An antibody Fv against a DUF3263 domain-containing protein from Microbacterium

The starting design is an antibody Fv that sits against a largely helical surface of this target. Its sequences: VH: EVQLVQSGAEVKKPGESLKISCKGSGYTFEDYLMHWVRQAPGQRLEWMGSILAEFGLTAYNQKFKDRFVFSLDTSVSTAYLQISSLKAEDTAVYYCARTQTTWFAYWGQGTTVTVSS VL: DIQMTQSPSSVSASVGDRVTITCSASQGFRYKFNWYQQKPGKAPKLLIYHASTLQSGVPSRFSGSGSGTDFTLTISSLQPEDFATYYCQYLYGVQWTFGGGTKLEIK

The target sequence: MSPAELLAFEAANPGWSSNKEMRIRRELQVTPPRYLQLLLRAADSTEGMLADPITARLVRSPGRRARVAAQR

The predicted pose of the binder on its target:
């Protein structure tokens, strides 16, 4: 999963729900906890910022990080 | 009401330089990627590269890593494309475009550059 | 980097016809795939993003579909204002690549 792919999926599927978890497993073929880990790394990466700086900024926000961590 | 307004047409001779401007309005200029796209007469669109004011980041298409320089002046919400050592093959329309996330939602009107002897 | 094949390179059609344009990429992810319309002397205009989502203000006769590496743009009933050149676009890494274009002409 590249940073651009992770951020594009997040932008198209905002928030958190059991439906999003199902789509993460089926479309991205990773577990939701692994997705969150990869997403946080993508948002902090140069590649992620040059692909989708808006979504990267949202993912890096303190409230978003706390919510993402709590979903494990 | 996002708008991108580019500088006017340029007629140049080979070996000269030019600097195209693209002024953004209606949004927080420094938060979004600005892209440059070239279209030679009768040809396809070519992505040239992008620039992000946040963190001072750039990405260039390898084809345009020489003679083409992107820059910004955030105090006047303006992106610039500088082309040095102009060649006849640089004759094209140059567009600026802003992403929403991963698509080009807003485009400048284009700047026609003609390089001839 | 990514290779994109857009076909056909041109098509002649009549008002009311159904037109399909295809784009194949060496790698694909529908959330990074977009379609643009360009009329002569004008900047391109976004039609579809995320392979199938219509941009606000785009008529419903335009639709996009596809998954994996193959994507299509369909105009269900061609109108006079739809004669233009159409481009697909894909983001790979930090590189945006446009397809070669499809010129849609009046028959």
């Amino acid at each position: 999963m590249s940073p651009a792919e992770l951020l594009a999926f997040e932008a198209a599927n905002p928030g958190w729900s059991s439906n999003k978890e199902m789509r993460i497993r089926r479309e991205l073929q990773v577990t939701p906890p692994r997705y969150l880990q990869l997403l946080l790394r993508a948002a902090d990466s140069t590649e992620g910022m040059l692909a989708d700086p808006i979504t990267a900024r949202l993912v890096r926000s303190p409230g978003r990080r706390a919510r993402v961590a709590a979903q494990r | 009401e996002v708008q991108l307004v580019q500088s006017g047409a340029e007629v140049k001779k080979p070996g000269e330089s030019l600097k195209i401007s693209c002024k953004g309005s209606g949004y927080t200029f420094e938060d979004y990627l600005m892209h440059w796209v070239r279209q030679a007469p009768g040809q396809r669109l070519e992505w040239m590269g992008s620039i992000l004011a946040e963190f001072g980041l750039t990405a260039y298409n390898q084809k345009f890593k020489d003679r083409f320089v992107f820059s910004l002046d955030t105090s006047v919400s303006t992106a610039y494309l500088q082309i040095s050592s102009l060649k006849a093959e640089d004759t094209a329309v140059y567009y600026c475009a802003r992403t929403q996330t991963t698509w080009f939602a807003y485009w400048g009107q284009g700047t026609t550059v003609t390089v001839s002897s | 980097d990514i290779q994109m094949t857009q076909s056909p390179s041109s098509v002649s059609a009549s008002v009311g016809d159904r037109v399909t344009i295809t784009c194949s990429a060496s790698q694909g992810f529908r959330y990074k795939f977009n379609w643009y319309q360009q009329k002569p002397g004008k900047a391109p205009k976004l039609l579809i993003y995320h392979a199938s989502t219509l941009q606000s203000g785009v008529p419903s006769r335009f639709s996009g579909s596809g998954s994996g590496t193959d994507f299509t743009l369909t105009i269900s009933s061609l109108q006079p204002e739809d004669f233009a050149t159409y481009y697909c676009q894909y983001l790979y890494g930090v590189q945006w690549t446009f397809g070669g274009g499809t010129k849609l002409e009046i028959k």

Antibody residues carry the prefix H: or L: for heavy or light chain, numbered sequentially along each, and target residues have no prefix. Every structure and binding change here is a computer prediction, not a measurement.

The heavy chain lies along the stretch from Thr46 to Arg57. H:Leu33, H:Leu52, H:Phe55, H:Leu57 and H:Ala59 cover a hydrophobic patch formed by Met49, Leu50 and Pro53, while H:Glu54 makes a salt bridge with Arg57. CDR-H3 meets Asp52, and CDR-L3 reaches Glu47, Leu50 and Ala51. CDR-L1 faces the target's N-terminal region, where L:Tyr31 rests against Ala8, Phe9 and Ala12 and hydrogen bonds to Arg23 and Glu27. Each round mutates the parent sequence, meaning the best design so far, and is judged against it.

1. What does reversing a charge in CDR-H1 with H:D31K do? Prediction: the variant is expected to be a stronger binder, and it becomes the parent sequence. Like the aspartate, H:Lys31 leans against Arg57 and keeps a backbone hydrogen bond with it. The contacts do not explain the gain, and charge alone would argue against lysine beside arginine.

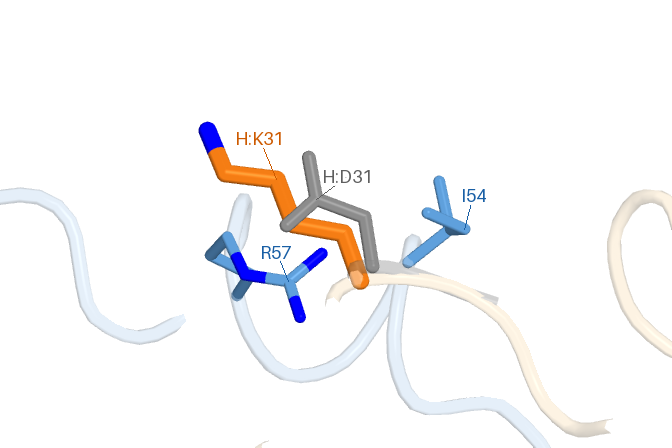
H:D31K near Ile54 and Arg57, with the old side chain gray, the new one orange and target residues blue. The close-ups each come from a single predicted structure, whose polar contacts are dashed; only those that persist from model to model count as bonds in the text.

2. How do the neighboring mutations H:Y32F/H:L33Q fare? Prediction: they underperform in silico and are dropped. H:Phe32 touches Ile54 as the tyrosine did. H:Gln33 stays against Leu50 and Pro53 and adds hydrogen bonds to the backbone of Leu50 and Ala51, while H:Leu52 loses Met49. Those bonds may not repay the cost of burying an amide in a hydrophobic patch, though neither mutation is tested alone.

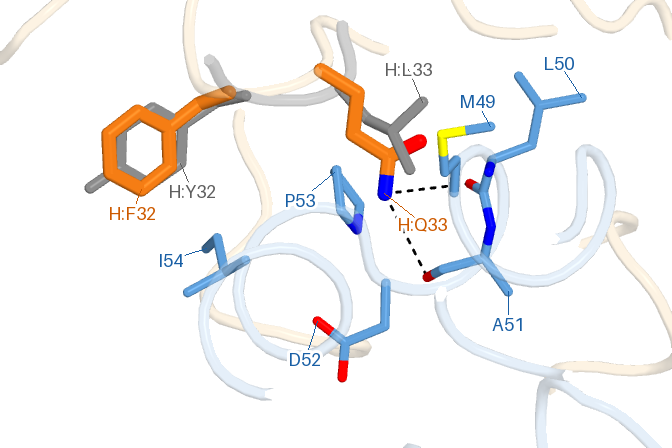
H:Y32F/H:L33Q beside the target stretch from Met49 to Ile54.

3. What about H:L33I/H:L57F, which keeps both positions hydrophobic? Prediction: this is expected to be a far weaker binder. H:Ile33 still meets Leu50 and Pro53, and H:Phe57 still meets Thr46, Met49 and Leu50, but H:Ala59 loses Leu50. Shape probably matters here, since either an earlier branch in the side chain or a bulky ring could disturb a close fit.

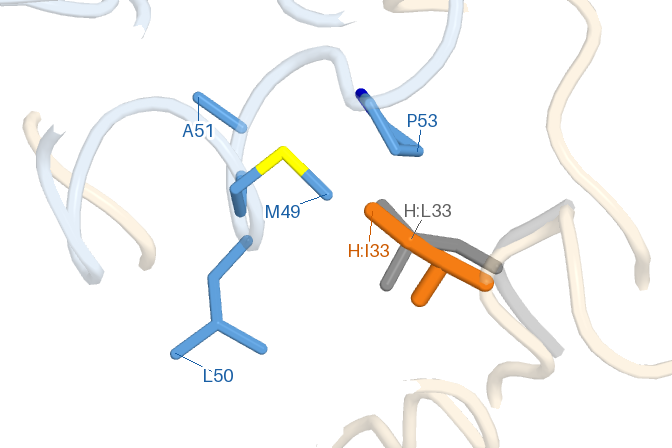
H:L33I with Met49, Leu50, Ala51 and Pro53.

4. Where does H:L33V/H:T58Q lead? Prediction: it underperforms by a wide margin in silico. H:Val33 keeps the leucine's partners, and H:Gln58, like the threonine, only grazes Leu50. H:Phe55 picks up Arg60, but H:Ala59 again parts from Leu50. Isoleucine and valine both branch at the beta carbon, which suggests that leucine's shape suits this pocket, although each arrives with a second mutation.

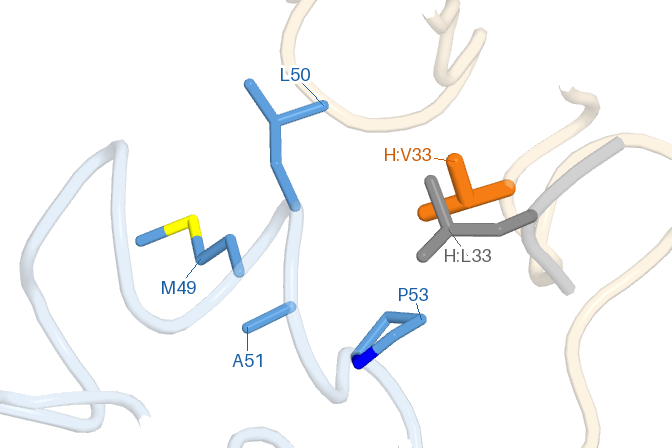
H:L33V with Met49, Leu50, Ala51 and Pro53.

5. Turning to the light chain, what comes of L:H50I/L:W96R? Prediction: the pair outperforms the parent sequence in silico and is carried forward. L:Ile50 takes over the histidine's contact with Ala12. Where the tryptophan rested against Ala51, L:Arg96 hydrogen bonds to the backbone of Leu50 and Ala51. H:Thr101 also gains Ile54, while L:Leu91 loses Ala51. Arginine is well suited to reaching backbone carbonyls, a plausible source of the gain, but the credit belongs to the pair.

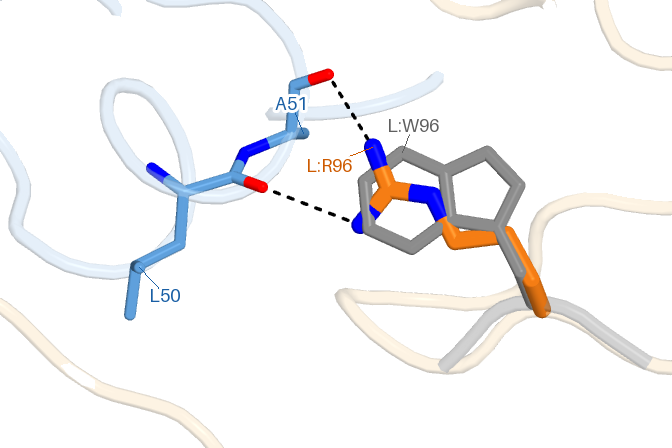
L:W96R next to Leu50 and Ala51.

6. What happens in CDR-H2 with H:F55E/H:T58V? Prediction: expected binding is about the same, so the parent sequence stays. The phenylalanine lies against Met49 and Arg60, whereas H:Glu55 keeps Met49 and forms a salt bridge with Arg60. H:Val58 remains marginal to Leu50, and L:Tyr31 loses its hydrogen bond to Arg23. The new charge pair may simply offset what is given up.

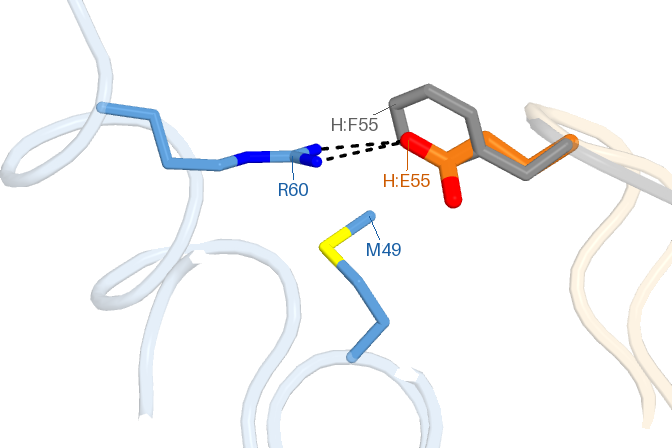
H:F55E with Met49 and Arg60.

7. And how does H:F55W/L:I50K compare? Prediction: it performs about level with the parent sequence in silico and is not kept. H:Trp55 leaves Arg60 and spreads over Asp44, Ser45, Thr46 and Met49, while L:Lys50 scarcely reaches Ala12. H:Glu54 gains Met49 as H:Leu57 loses it, and the salt bridge from L:Lys32 to Glu5 disappears. Position H:55 appears to accept quite different side chains.

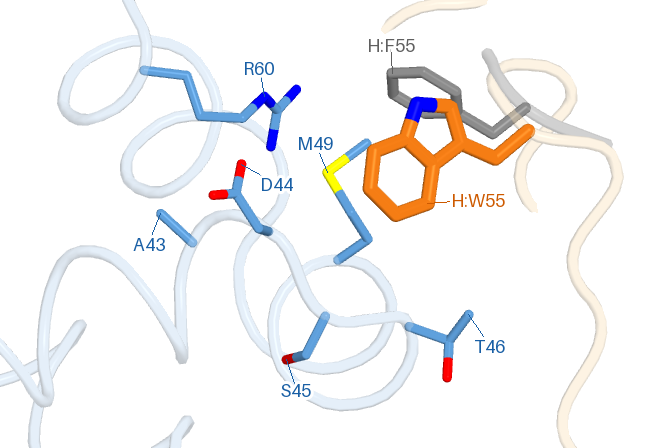
H:F55W with Ala43 through Thr46, Met49 and Arg60.

8. Suppose one side chain shrinks and another grows, as in H:L52S/L:G93Y? Prediction: a much weaker binder is expected. H:Ser52 gives up the leucine's contact with Pro53 and finds no lasting partner. L:Tyr93 settles against Glu47, which the glycine only brushed. H:Phe55 now touches Pro53, and H:Thr101 loses Ile54. Lost hydrophobic cover could be responsible, as could replacing a flexible glycine in CDR-L3.

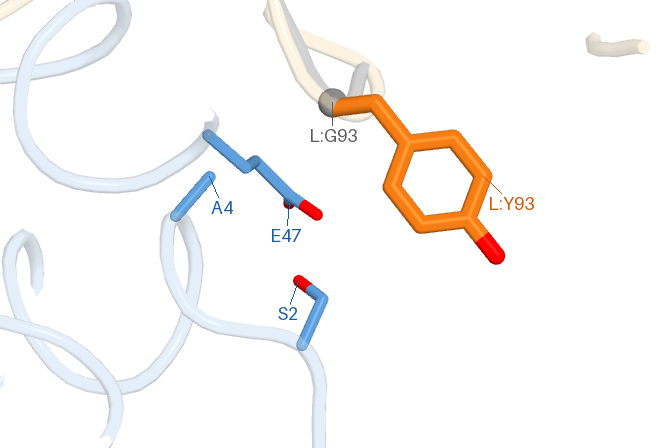
L:G93Y near Ser2, Ala4 and Glu47.

9. What is the effect of L:R30N/L:I50L? Prediction: the variant underperforms in silico and is set aside. L:Arg30 sits close to the like-charged Arg23, and asparagine removes that apparent repulsion without making a stable contact of its own. L:Leu50 still touches Ala12, but L:Lys32 loses Ala4. The contacts give no clear cause, and relieving a like-charge pair evidently guarantees nothing.

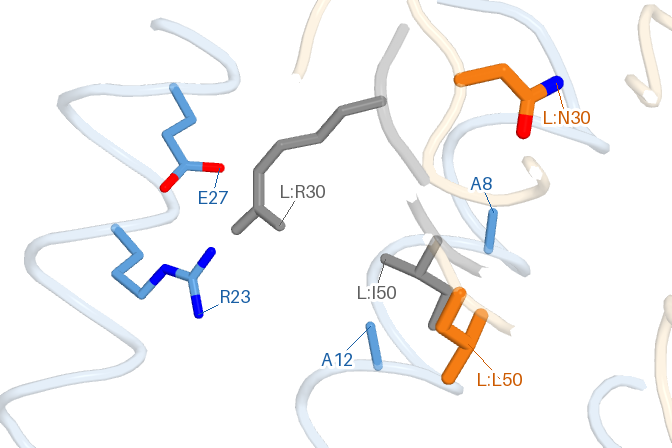
L:R30N/L:I50L with Ala8, Ala12, Arg23 and Glu27.

10. How does H:T101Y/L:K32L, in CDR-H3 and CDR-L1, turn out? Prediction: it is expected to be a stronger binder and becomes the parent sequence. H:Tyr101 keeps Asp52 and Ile54 and extends to Ala11. L:Leu32 lies against Ala4, Glu5 and Ala8 as the lysine did, without the salt bridge to Glu5. L:Leu91 regains Ala51, and L:Ile50 loses Ala12. Better nonpolar cover of the alanine-rich helix may outweigh the lost charge pair.

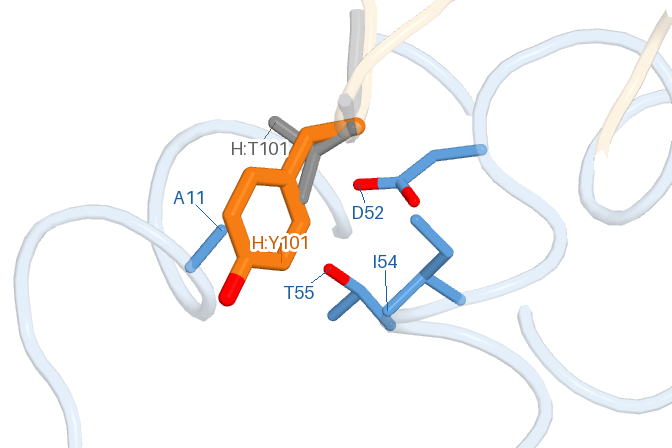
H:T101Y with Ala11, Asp52, Ile54 and Thr55.

11. What follows from H:Y101S/L:F33L? Prediction: this pair is expected to be a weaker binder. H:Ser101 trades the tyrosine's contacts for a hydrogen bond to Asp52. Neither residue at L:33 engages the target steadily, yet CDR-L1 shifts: L:Arg30 leaves Arg23 for Glu5 and the Glu27 backbone, L:Phe29 loses Leu28, and L:Tyr31 loses Ala8. H:Lys31 also comes close to the charge of Arg57. The loss may therefore come from altered support beneath the loop as much as from the serine.

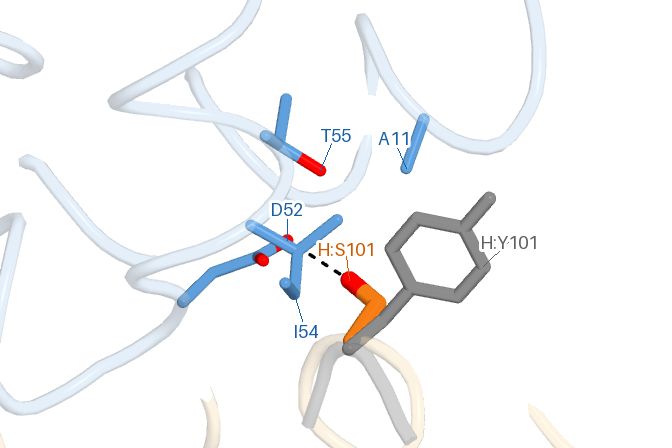
H:Y101S with Ala11, Asp52, Ile54 and Thr55.

12. What does the single CDR-L3 mutation L:V94Y bring? Prediction: no real change in expected binding, and the valine stays. L:Tyr94 meets the same Glu47 and Leu50, while H:Leu52 slips off Met49. There seems to be room for a ring here, but it finds no new partner.

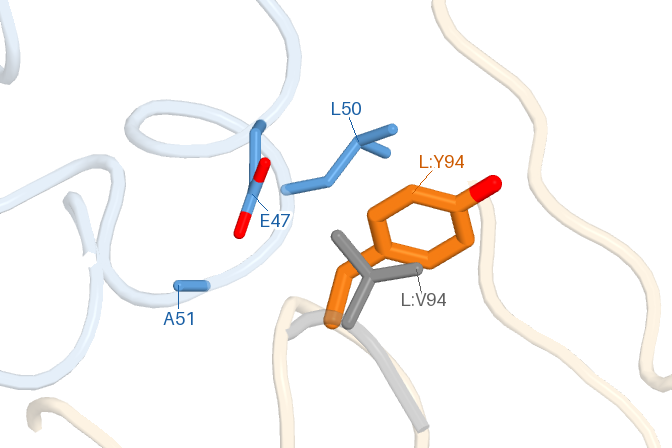
L:V94Y with Glu47, Leu50 and Ala51.

13. How about H:L52V on its own? Prediction: it roughly matches the parent sequence in silico and is not adopted. H:Val52 loses Met49 but holds Pro53. H:Phe55 moves from Arg60 to Pro53, and H:Tyr101 loses Ile54. Set beside the serine of round 8, this suggests that nonpolar contact with Pro53 matters more than reaching Met49.

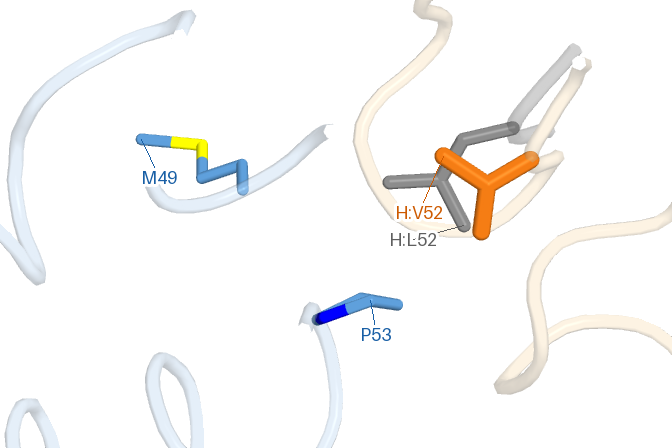
H:L52V with Met49 and Pro53.

14. What if H:K31L removes a charge from CDR-H1? Prediction: the variant is expected to bind about as well, and the lysine remains. H:Leu31 still leans on Arg57, though the backbone hydrogen bond is gone. Neither that bond nor the positive charge appears essential.

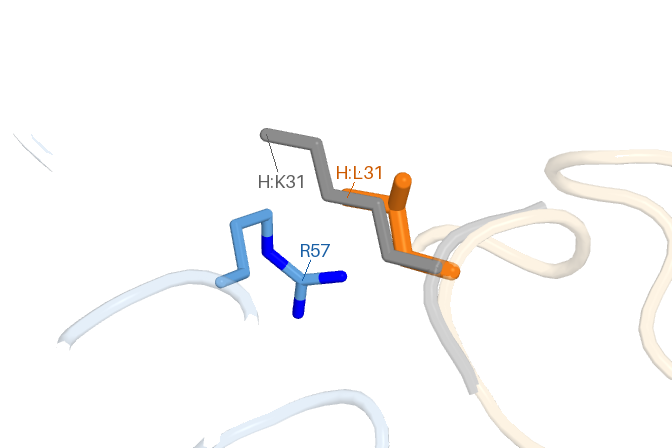
H:K31L beside Arg57.

15. What happens when H:L57S/L:L32Q makes two leucines polar? Prediction: it underperforms the parent sequence in silico. H:Ser57 keeps Leu50 but loses Thr46 and Met49, and L:Gln32 keeps Glu5 and Ala8 but loses Ala4. L:Ile50 regains Ala12, but H:Phe55 parts from Arg60, H:Ala59 from Leu50 and L:Leu91 from Ala4. Thinner hydrophobic packing is the likely cause, though either site could be responsible.

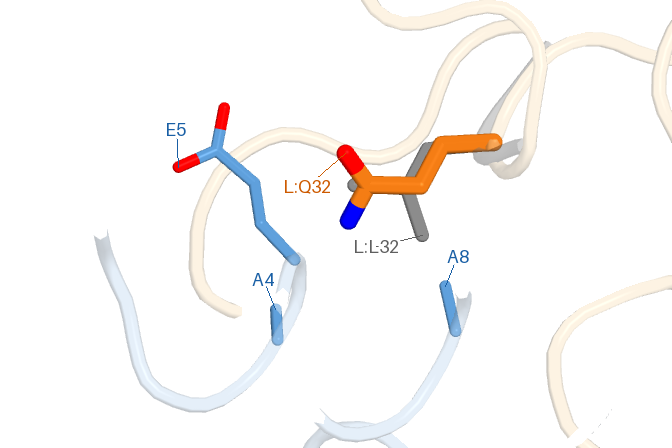
L:L32Q with Ala4, Glu5 and Ala8.

16. What does restoring two starting residues with H:K31D/H:Y101T do? Prediction: performance in silico is about unchanged, and the parent sequence stands. H:Asp31 engages Arg57 as the lysine does, H:Thr101 keeps only Asp52, and H:Glu54 gains a salt bridge to Arg60. That bridge may compensate, or the lysine and tyrosine may add little in this background. The latter would point to L:Leu32 as the more useful mutation of round 10.

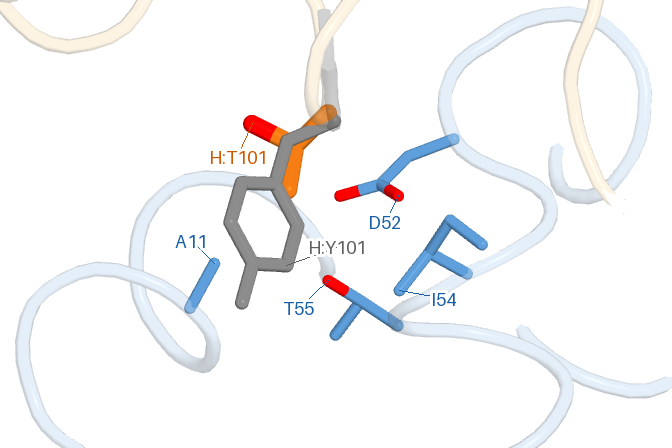
H:Y101T with Ala11, Asp52, Ile54 and Thr55.

17. How do the larger side chains of H:Y32W/L:V94I perform? Prediction: they come out about even in silico and are not retained. H:Trp32 keeps Ile54, and L:Ile94 keeps Glu47 and Leu50. L:Arg30 gains a salt bridge to Glu27, while H:Leu52 loses Met49, H:Tyr101 loses Ile54 and L:Leu91 loses Ala51. The added bulk seems merely to redistribute contacts.

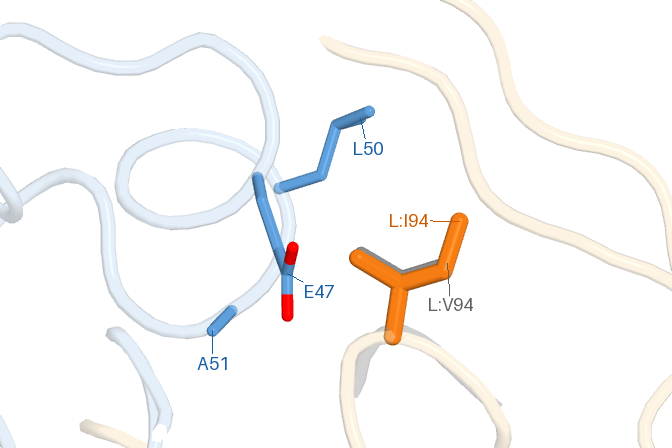
L:V94I with Glu47, Leu50 and Ala51.

18. What results from H:T58R/L:Y31I? Prediction: a weaker binder is expected, so the pair is dropped. H:Arg58 stays at the fringe of Leu50. L:Ile31 loses the tyrosine's contacts with Ala8, Phe9 and Ala12 and its hydrogen bonds to Arg23 and Glu27. L:Leu32 also loses Ala8, and L:Leu91 loses Ala51. The tyrosine is probably the greater loss, since isoleucine offers neither a flat ring nor a hydroxyl.

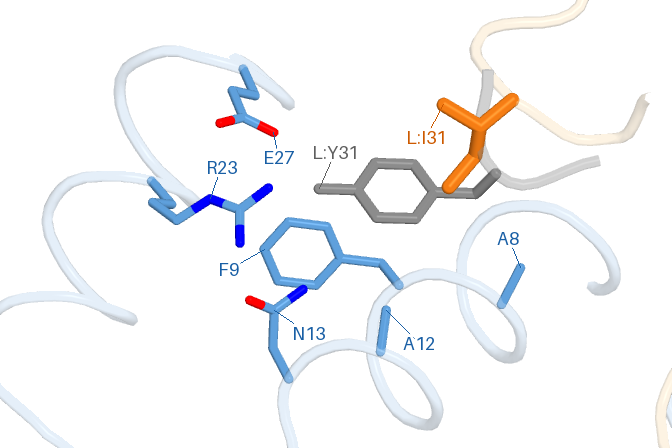
L:Y31I with Ala8, Phe9, Ala12, Asn13, Arg23 and Glu27.

The best design is the parent sequence from round 10, carrying H:D31K/H:T101Y/L:K32L/L:H50I/L:W96R. It far outperforms the starting design in silico, and its interface is predicted with confidence.

Its sequences: VH: EVQLVQSGAEVKKPGESLKISCKGSGYTFEKYLMHWVRQAPGQRLEWMGSILAEFGLTAYNQKFKDRFVFSLDTSVSTAYLQISSLKAEDTAVYYCARTQYTWFAYWGQGTTVTVSS VL: DIQMTQSPSSVSASVGDRVTITCSASQGFRYLFNWYQQKPGKAPKLLIYIASTLQSGVPSRFSGSGSGTDFTLTISSLQPEDFATYYCQYLYGVQRTFGGGTKLEIK

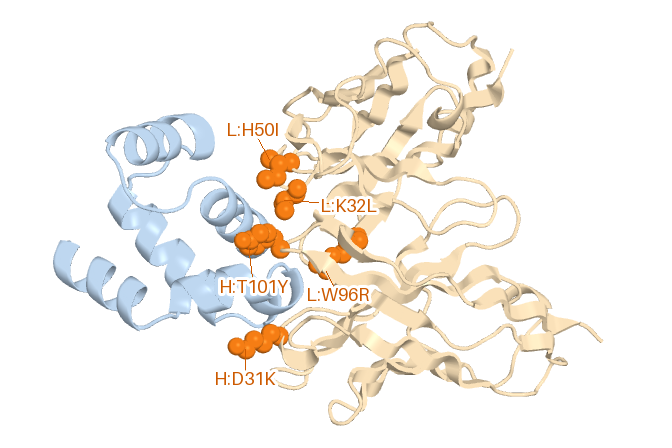
The final complex, with the target pale blue, the antibody pale orange and side chains that differ from the start shown as orange spheres.

What does this target want from a binder? The predictions favor well-fitted aliphatic cover over Met49, Leu50 and Pro53: leucine at H:33 and H:57, leucine or valine at H:52, and H:Ala59 in touch with Leu50. Alongside, they favor L:Arg96 bonding to the backbone of Leu50 and Ala51, and they keep H:Glu54 paired with Arg57. On the N-terminal helix, they favor leucine at L:32 over Ala4 and Ala8, and tyrosine at L:31, which combines ring packing with hydrogen bonds to Arg23 and Glu27. Positions H:31, H:55 and L:94 look tolerant.

The predictions argue against polar or beta-branched residues at H:33, serine at H:52 or H:57, phenylalanine at H:57, and removing L:Tyr31. Extra salt bridges bring no dependable predicted gain. Most of these preferences come from paired mutations, so they are inferences, and whether any of these designs really binds remains unknown.